# Mutating a nanobody against CheW

The target is the bacterial chemotaxis protein CheW: MSVKERLNNDLLEDEYEEDEDTQEDKFLTFVLNREEYGIEIRHVTEIIGIQNITEVPDMPHYIKGVINLRGKVIPVMDVRLRFGVAERDYDDRTCIIVINIEEQSVGMIVDRVSEVLDIPKSEVAPPPKVKKGESSRFIKGMGKVGERVKILLNEYQLLFDFNKGED

The starting nanobody is: EVQLVESGGGLVQPGGSLTLSCAASGFTFSDYIMAWYRQAPGKKRELVAFIFSSGYAVYMDSVKGRFTISRDNAKNSVYLQMNSLRAEDTAVYYCAATERPFLRPSWGQGTLVTVSS

A model of the two together, with the target as the first chain:
Amino acid sequence: MSVKERLNNDLLEDEYEEDEDTQEDKFLTFVLNREEYGIEIRHVTEIIGIQNITEVPDMPHYIKGVINLRGKVIPVMDVRLRFGVAERDYDDRTCIIVINIEEQSVGMIVDRVSEVLDIPKSEVAPPPKVKKGESSRFIKGMGKVGERVKILLNEYQLLFDFNKGED
Amino acid sequence: EVQLVESGGGLVQPGGSLTLSCAASGFTFSDYIMAWYRQAPGKKRELVAFIFSSGYAVYMDSVKGRFTISRDNAKNSVYLQMNSLRAEDTAVYYCAATERPFLRPSWGQGTLVTVSS
């Protein structure tokens, strides 16, 4: 390994990269059907307003279609539909949260975005043991923030569980 | 055309182990997300684990610590090592493949795993 290669490897290993451990307790919070939810910020690449969605056949009902984001075609999921909650018309507060995991980008349509919060593990309770509908399997914990509770989601299960057998 | 063939299912006692295999053909295996699903009698098919082309694996809570998914891109194969098996793990296990999230996956025919004393 040359001296130049060693220096470049040191720069890549040096604190140039964001520390994922310090972001593990940071959540982007959002609202859906009057409840507040959180997802880990480390996977969020951007937040955009609602855009024209091109419908695509043979997708689960909760996938509204795709959007064109700077030339990249990104599937978008309606999180209300994913949870089995009543659909609503989109408005000027409706947001798409864009997440990137393992080179896969997916948009999440939510009623509105709130803020980024630190929720330490000591303030996270386990999810409810009583399972109810499809949404309960996406909950990884309940975060206490002051007097309010945020429902913390498992992004991997929310985005990548593809069960087509109900259609 | 995509083909997925599962093997390794059978009858095992509680606490036992099994390894499921899935041989894939008809597509560029290294470009695909591979997964295992299972369907118990009278229940909906549910995700068990999936593995990205990079080798990064994700598990559902019900199987974490007991099951291990792996892939061999050179052999076009995906595996599910199941340890500490329980009666509730009884199901038909399906191999699934997709290029991207939410695209309709290709499915195998399934292999039956029965956990019973």

All structures and binding outcomes here are computed, and none is measured in the lab. Numbering runs sequentially along each chain, without an antibody scheme.

The site combines a hydrophobic surface, including CheW's helical Tyr156, Leu159 and Phe160 and nearby Phe162, with a polar loop from Glu102 to Gln104. The nanobody's CDR2 aromatics meet the helix, while its CDR3 Phe102 sits among CheW Tyr62, Ile63, Pro75, Val106 and Leu159. Each trial mutates the reference, meaning the best design so far.

## Trial 1: Arg100 to Asn, Pro101 to Val, Arg104 to Pro

These CDR3 mutations give a poorer predicted binder. Val101 keeps proline's contact with CheW Phe160 but loses Gln104, and Pro104 gives up arginine's packing against CheW Phe162. Position 100 only grazes the target either way. The lost packing may explain the decline.

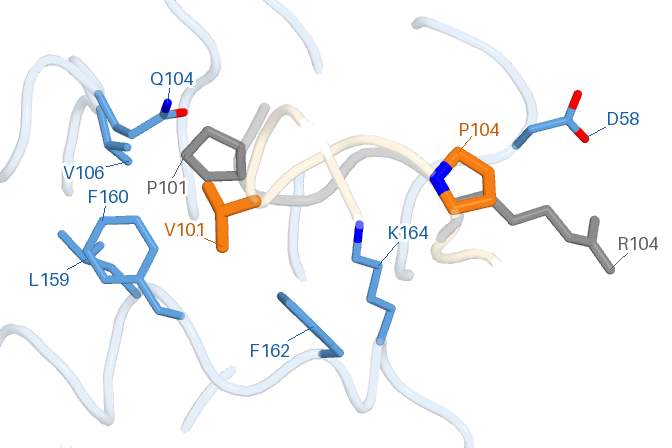
Pro101 to Val and Arg104 to Pro, with old side chains gray, new ones orange, and CheW residues including Gln104, Phe160 and Phe162 blue. These views use one predicted model apiece and draw its polar contacts as dashes; only those that persist from model to model count as bonds in the text.

## Trial 2: Tyr56 to Lys, Arg104 to Pro, Pro105 to Ala

Predicted binding is about the same, so the reference stays. In CDR2, Lys56 retains CheW Glu102 but loses Tyr156. In CDR3, position 104 trades CheW Phe162 for Asp58, while Ala105 still meets that phenylalanine. Gains and losses may cancel.

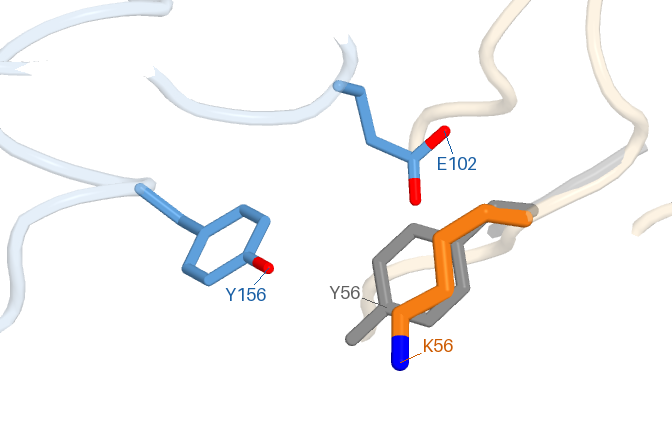
Tyr56 to Lys beside CheW Glu102 and Tyr156.

## Trial 3: Leu103 to Ile

The model finds little difference, and the mutation is not kept. Isoleucine rests against CheW Met59, which leucine only brushes, but this extra hydrophobic contact from CDR3 apparently adds little.

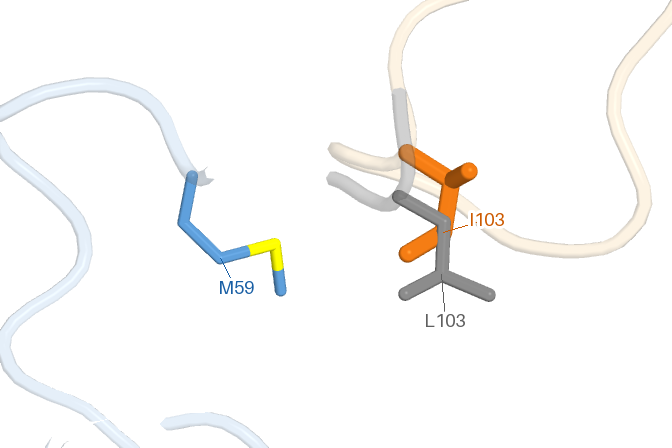
Leu103 to Ile beside CheW Met59.

## Trial 4: Phe50 to Val, Phe52 to Lys, Pro101 to Gly

This variant is far less likely to bind, by the model. Both original phenylalanines contact CheW Tyr156 and Phe160, and the proline meets Gln104 and Phe160. The variant cannot be placed reliably, so its contacts are unknown. Removing aromatic surface and loosening CDR3 with glycine could both contribute.

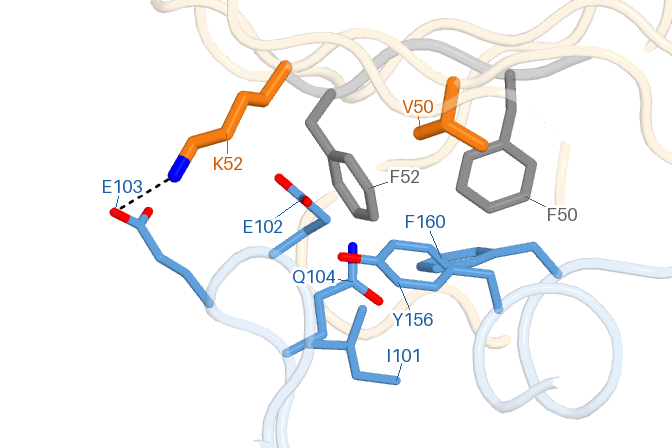
Phe52 to Lys and Phe50 to Val, with CheW Glu102, Tyr156 and Phe160.

## Trial 5: Tyr56 to Lys, Pro101 to Val

Predicted binding is stronger, and this becomes the reference. Lys56 lies against CheW Glu102 and Tyr156, as tyrosine does. Val101 contacts CheW Leu159 and forms a backbone hydrogen bond to Gln104. Proline has no backbone NH to donate, which suggests a reason to prefer valine.

Valine makes no such bond in trial 1, however, and other contacts change here too, including a new hydrogen bond from nanobody Tyr59 to CheW Gln157. The gain belongs to the pair.

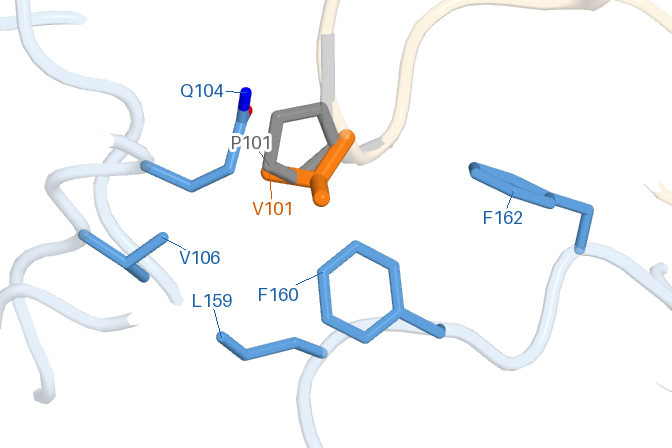
Pro101 to Val near CheW Gln104, Leu159 and Phe160.

## Trial 6: Ala57 to Thr, Phe102 to Tyr, Arg104 to Pro

The prediction is essentially level, leaving the reference in place. In a shifted pose, Tyr102 keeps only CheW Pro75 and Val106 from phenylalanine's broad hydrophobic patch. Position 104 exchanges a salt bridge with CheW Glu166 for packing against Pro60 and Phe162, which may compensate. Neither residue at 57 makes a lasting contact.

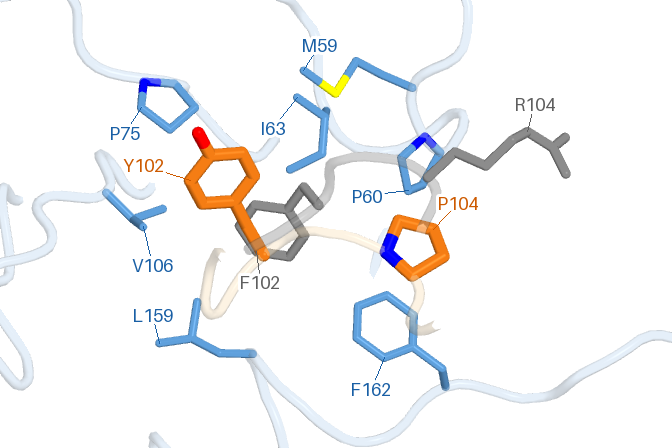
Phe102 to Tyr and Arg104 to Pro, with CheW Pro60, Pro75, Val106 and Phe162.

## Trial 7: Phe52 to Lys, Glu99 to His

The result is a much poorer predicted binder, with no dependable pose. In the reference, Phe52 lies against CheW Glu102 and Tyr156, whereas CDR3's Glu99 only skims Gln104. Lys52 is shared with trial 4, making the lost ring a reasonable suspect, though neither trial isolates it.

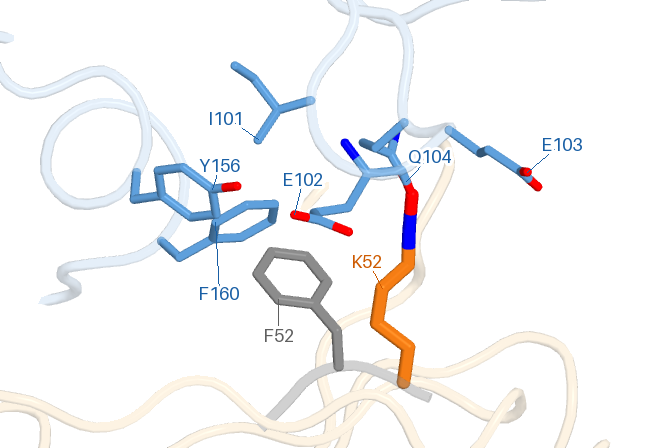
Phe52 to Lys, with CheW Glu102, Tyr156 and Phe160.

## Trial 8: Ser53 to Lys, Arg100 to Asn, Arg104 to Pro

Together these make a better predicted binder and the new reference. The pose shifts, and Lys53 in CDR2 forms a salt bridge with CheW Glu103, where serine has no stable contact. Asn100 replaces arginine's glancing contacts with packing against CheW Pro75 and a hydrogen bond to the Ser105 backbone. Pro104 loses the CheW Glu166 salt bridge but meets Val56.

A long cation plausibly suits the acidic loop, and a short amide the strand backbone. Asn100 and Pro104 also appear in the poorer trial 1, so context seems to matter.

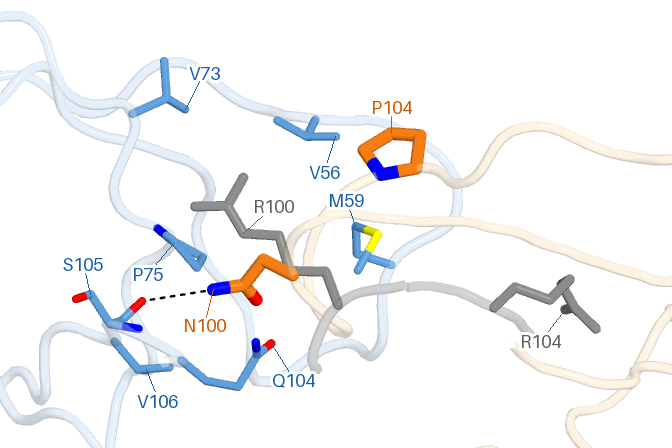
Arg100 to Asn and Arg104 to Pro, with CheW Val56, Pro75 and Ser105.

## Trial 9: Val58 to Ala, Glu99 to Asp

Predicted binding is far weaker, and no reliable pose emerges. In the reference, CDR2's Val58 lightly touches CheW Tyr156 and Phe160, while Glu99 makes a backbone hydrogen bond to CheW Gln104. Aspartate could in principle keep that bond, so the contacts do not explain so large a loss.

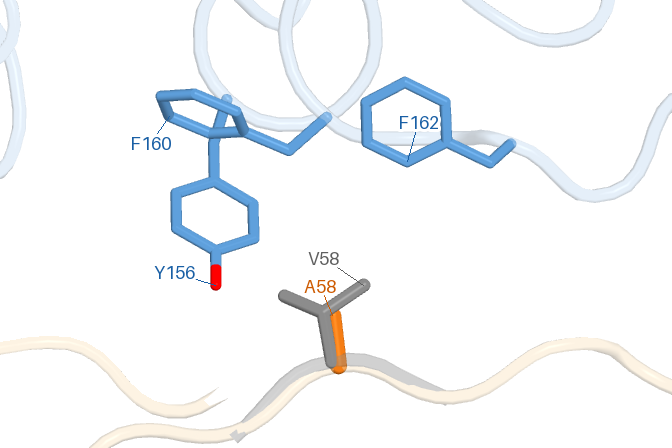
Val58 to Ala, overlaid on the reference pose, with CheW Tyr156, Phe160 and Phe162.

## Trial 10: Lys53 to Arg, Asn100 to Tyr

By the model, this pair is much less likely to bind. Arginine keeps the positive charge but loses the salt bridge to CheW Glu103 as the pose moves. Tyr100 contacts CheW Gln104 instead of Pro75 and the Ser105 backbone. Its ring may be too large for asparagine's place.

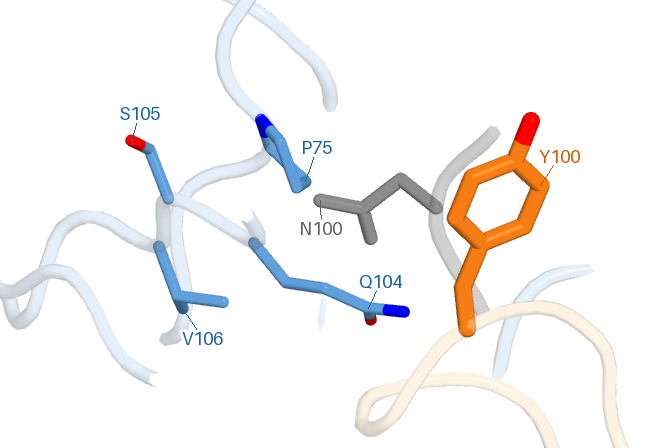
Asn100 to Tyr near CheW Pro75, Gln104 and Ser105.

## Trial 11: Lys53 to Arg, Phe102 to Tyr, Pro104 to Ala

This combination weakens predicted binding. The nanobody shifts, Arg53 again lacks the salt bridge, and Ala104 loses proline's contact with CheW Val56. Tyr102 keeps CheW Ile63 and Pro75 and adds Met59, but loses Met77, Val106, Leu159 and Phe162. Its hydroxyl may suit this greasy patch poorly, although trial 6 tolerates it in other company.

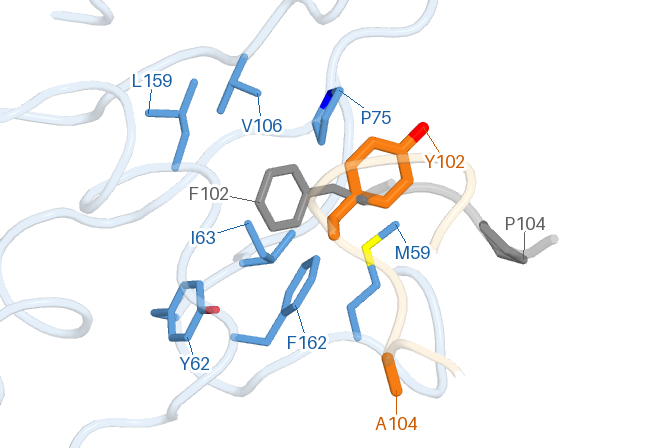
Phe102 to Tyr and Pro104 to Ala, with CheW Met59, Ile63, Pro75 and Val106.

## Trial 12: Lys56 to Leu, Val101 to Pro

The variant is a poorer predicted binder. In an altered pose, Leu56 retains CheW Tyr156 and adds Glu102. Pro101 still meets CheW Phe160 but loses the backbone hydrogen bond to Gln104. This supports the backbone argument from trial 5 without isolating it.

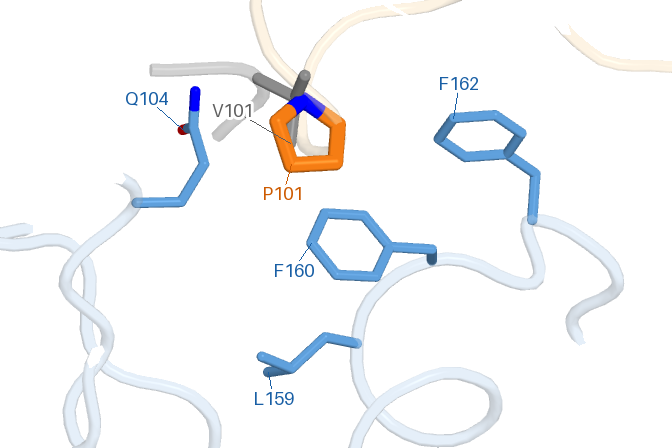
Val101 to Pro near CheW Gln104 and Phe160.

## Trial 13: Asn100 to Trp

This single mutation makes predicted binding far weaker. Tryptophan keeps CheW Pro75 and reaches Met59, but the bond to the Ser105 backbone disappears. The pose changes, and nanobody Asp61 loses its hydrogen bonds to CheW Asn163. As with tyrosine, bulk seems a poor substitute for a well-placed amide.

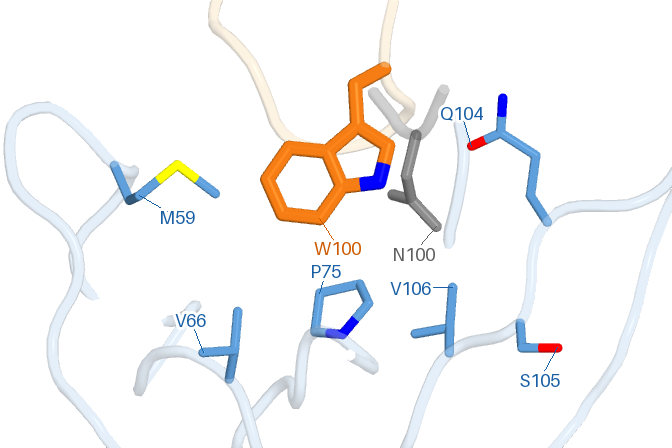
Asn100 to Trp, with CheW Met59, Pro75 and Ser105.

## Trial 14: Ile33 to Phe, Phe52 to Leu

A much poorer predicted binder results. Locally little seems lost: Phe33 in CDR1 keeps CheW Gln104 and adds Phe160, while Leu52 retains CheW Glu102, Tyr156 and Phe160. The cost may lie in the accompanying shift, which breaks the Lys53 salt bridge and takes nanobody Leu47 and Phe50 off CheW Phe162.

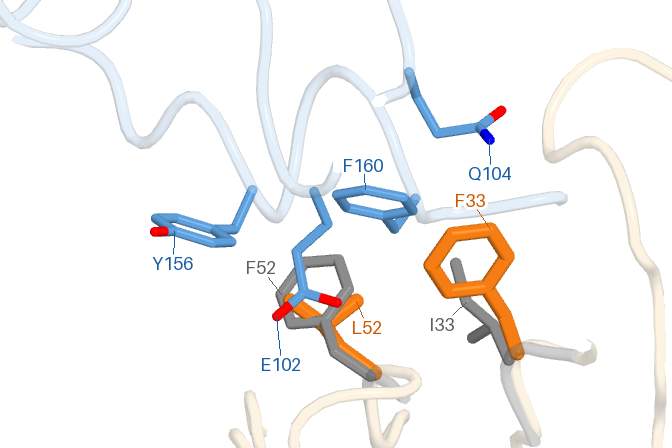
Phe52 to Leu and Ile33 to Phe, with the old binder overlaid on the new pose, near CheW Glu102, Gln104, Tyr156 and Phe160.

## Trial 15: Ile33 to Thr, Ser54 to Thr, Asn100 to Gly

Binding is less likely, by the model. Thr54 preserves serine's hydrogen bond to CheW Glu102, but Thr33 only brushes Gln104, and Gly100 loses CheW Pro75 and Ser105. The pose moves and the Lys53 salt bridge goes too. Removing the side chain at 100 may therefore also be costly.

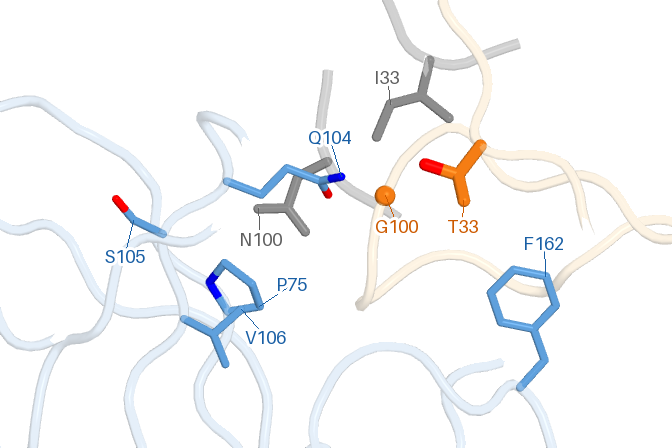
Asn100 to Gly and Ile33 to Thr, with CheW Pro75, Gln104 and Ser105.

## Trial 16: Pro105 to Ala

Predicted binding is far stronger, and this becomes the reference. Neither residue at this CDR3 position holds a target contact, so direct contacts do not explain the gain. Elsewhere, Lys56 regains CheW Glu102 and Val101 picks up CheW Phe162. Releasing proline's backbone constraint may help this version of the loop settle, although the combination containing Ala105 in trial 2 brings no gain.

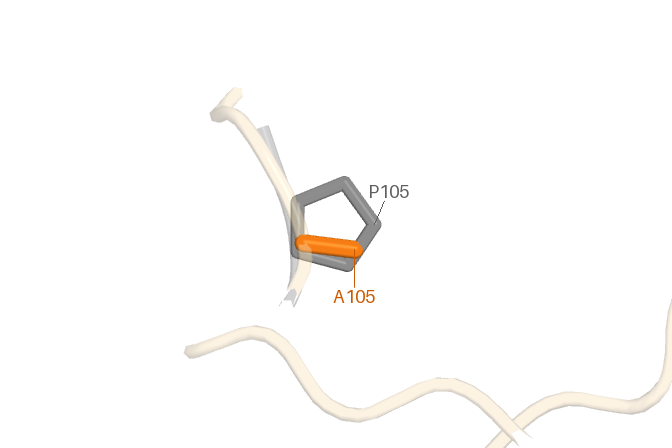
Pro105 to Ala, with no CheW residue close enough to draw.

## The resulting design

The best design overall comes from trial 16: EVQLVESGGGLVQPGGSLTLSCAASGFTFSDYIMAWYRQAPGKKRELVAFIFKSGKAVYMDSVKGRFTISRDNAKNSVYLQMNSLRAEDTAVYYCAATENVFLPASWGQGTLVTVSS

It carries Ser53 to Lys, Tyr56 to Lys, Arg100 to Asn, Pro101 to Val, Arg104 to Pro and Pro105 to Ala. It is a far better predicted binder than the start, with a confidently modelled interface.

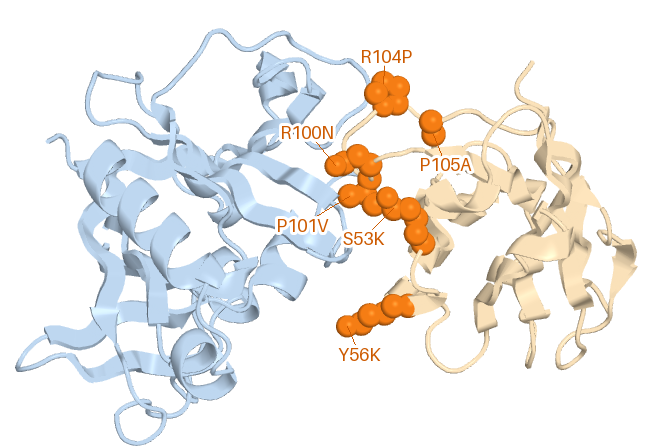
The final complex, with CheW pale blue, the nanobody pale orange and the mutated side chains as orange spheres.

## What CheW wants from a binder

The predictions favor an aromatic core: nanobody Phe50 and Phe52 around CheW Phe160, and Phe102 in the patch containing CheW Ile63, Pro75 and Val106. Nanobody Leu47 and Val101 help cover CheW Phe162.

Around that core, they favor well-placed polar groups. Nanobody Lys53 pairs with CheW Glu103, Ser54 bonds to CheW Glu102, Asn100 to the CheW Ser105 backbone, and Asp61 to CheW Asn163. Nanobody positions 99 and 101 make backbone hydrogen bonds to CheW Gln104, and this CDR3 prefers alanine to proline at 105.

The clearest thing to avoid is a bulky aromatic at nanobody position 100. Replacing Phe52, putting arginine at 53, restoring proline at 101 and altering Glu99 also look unfavorable, though each is tested only alongside other mutations.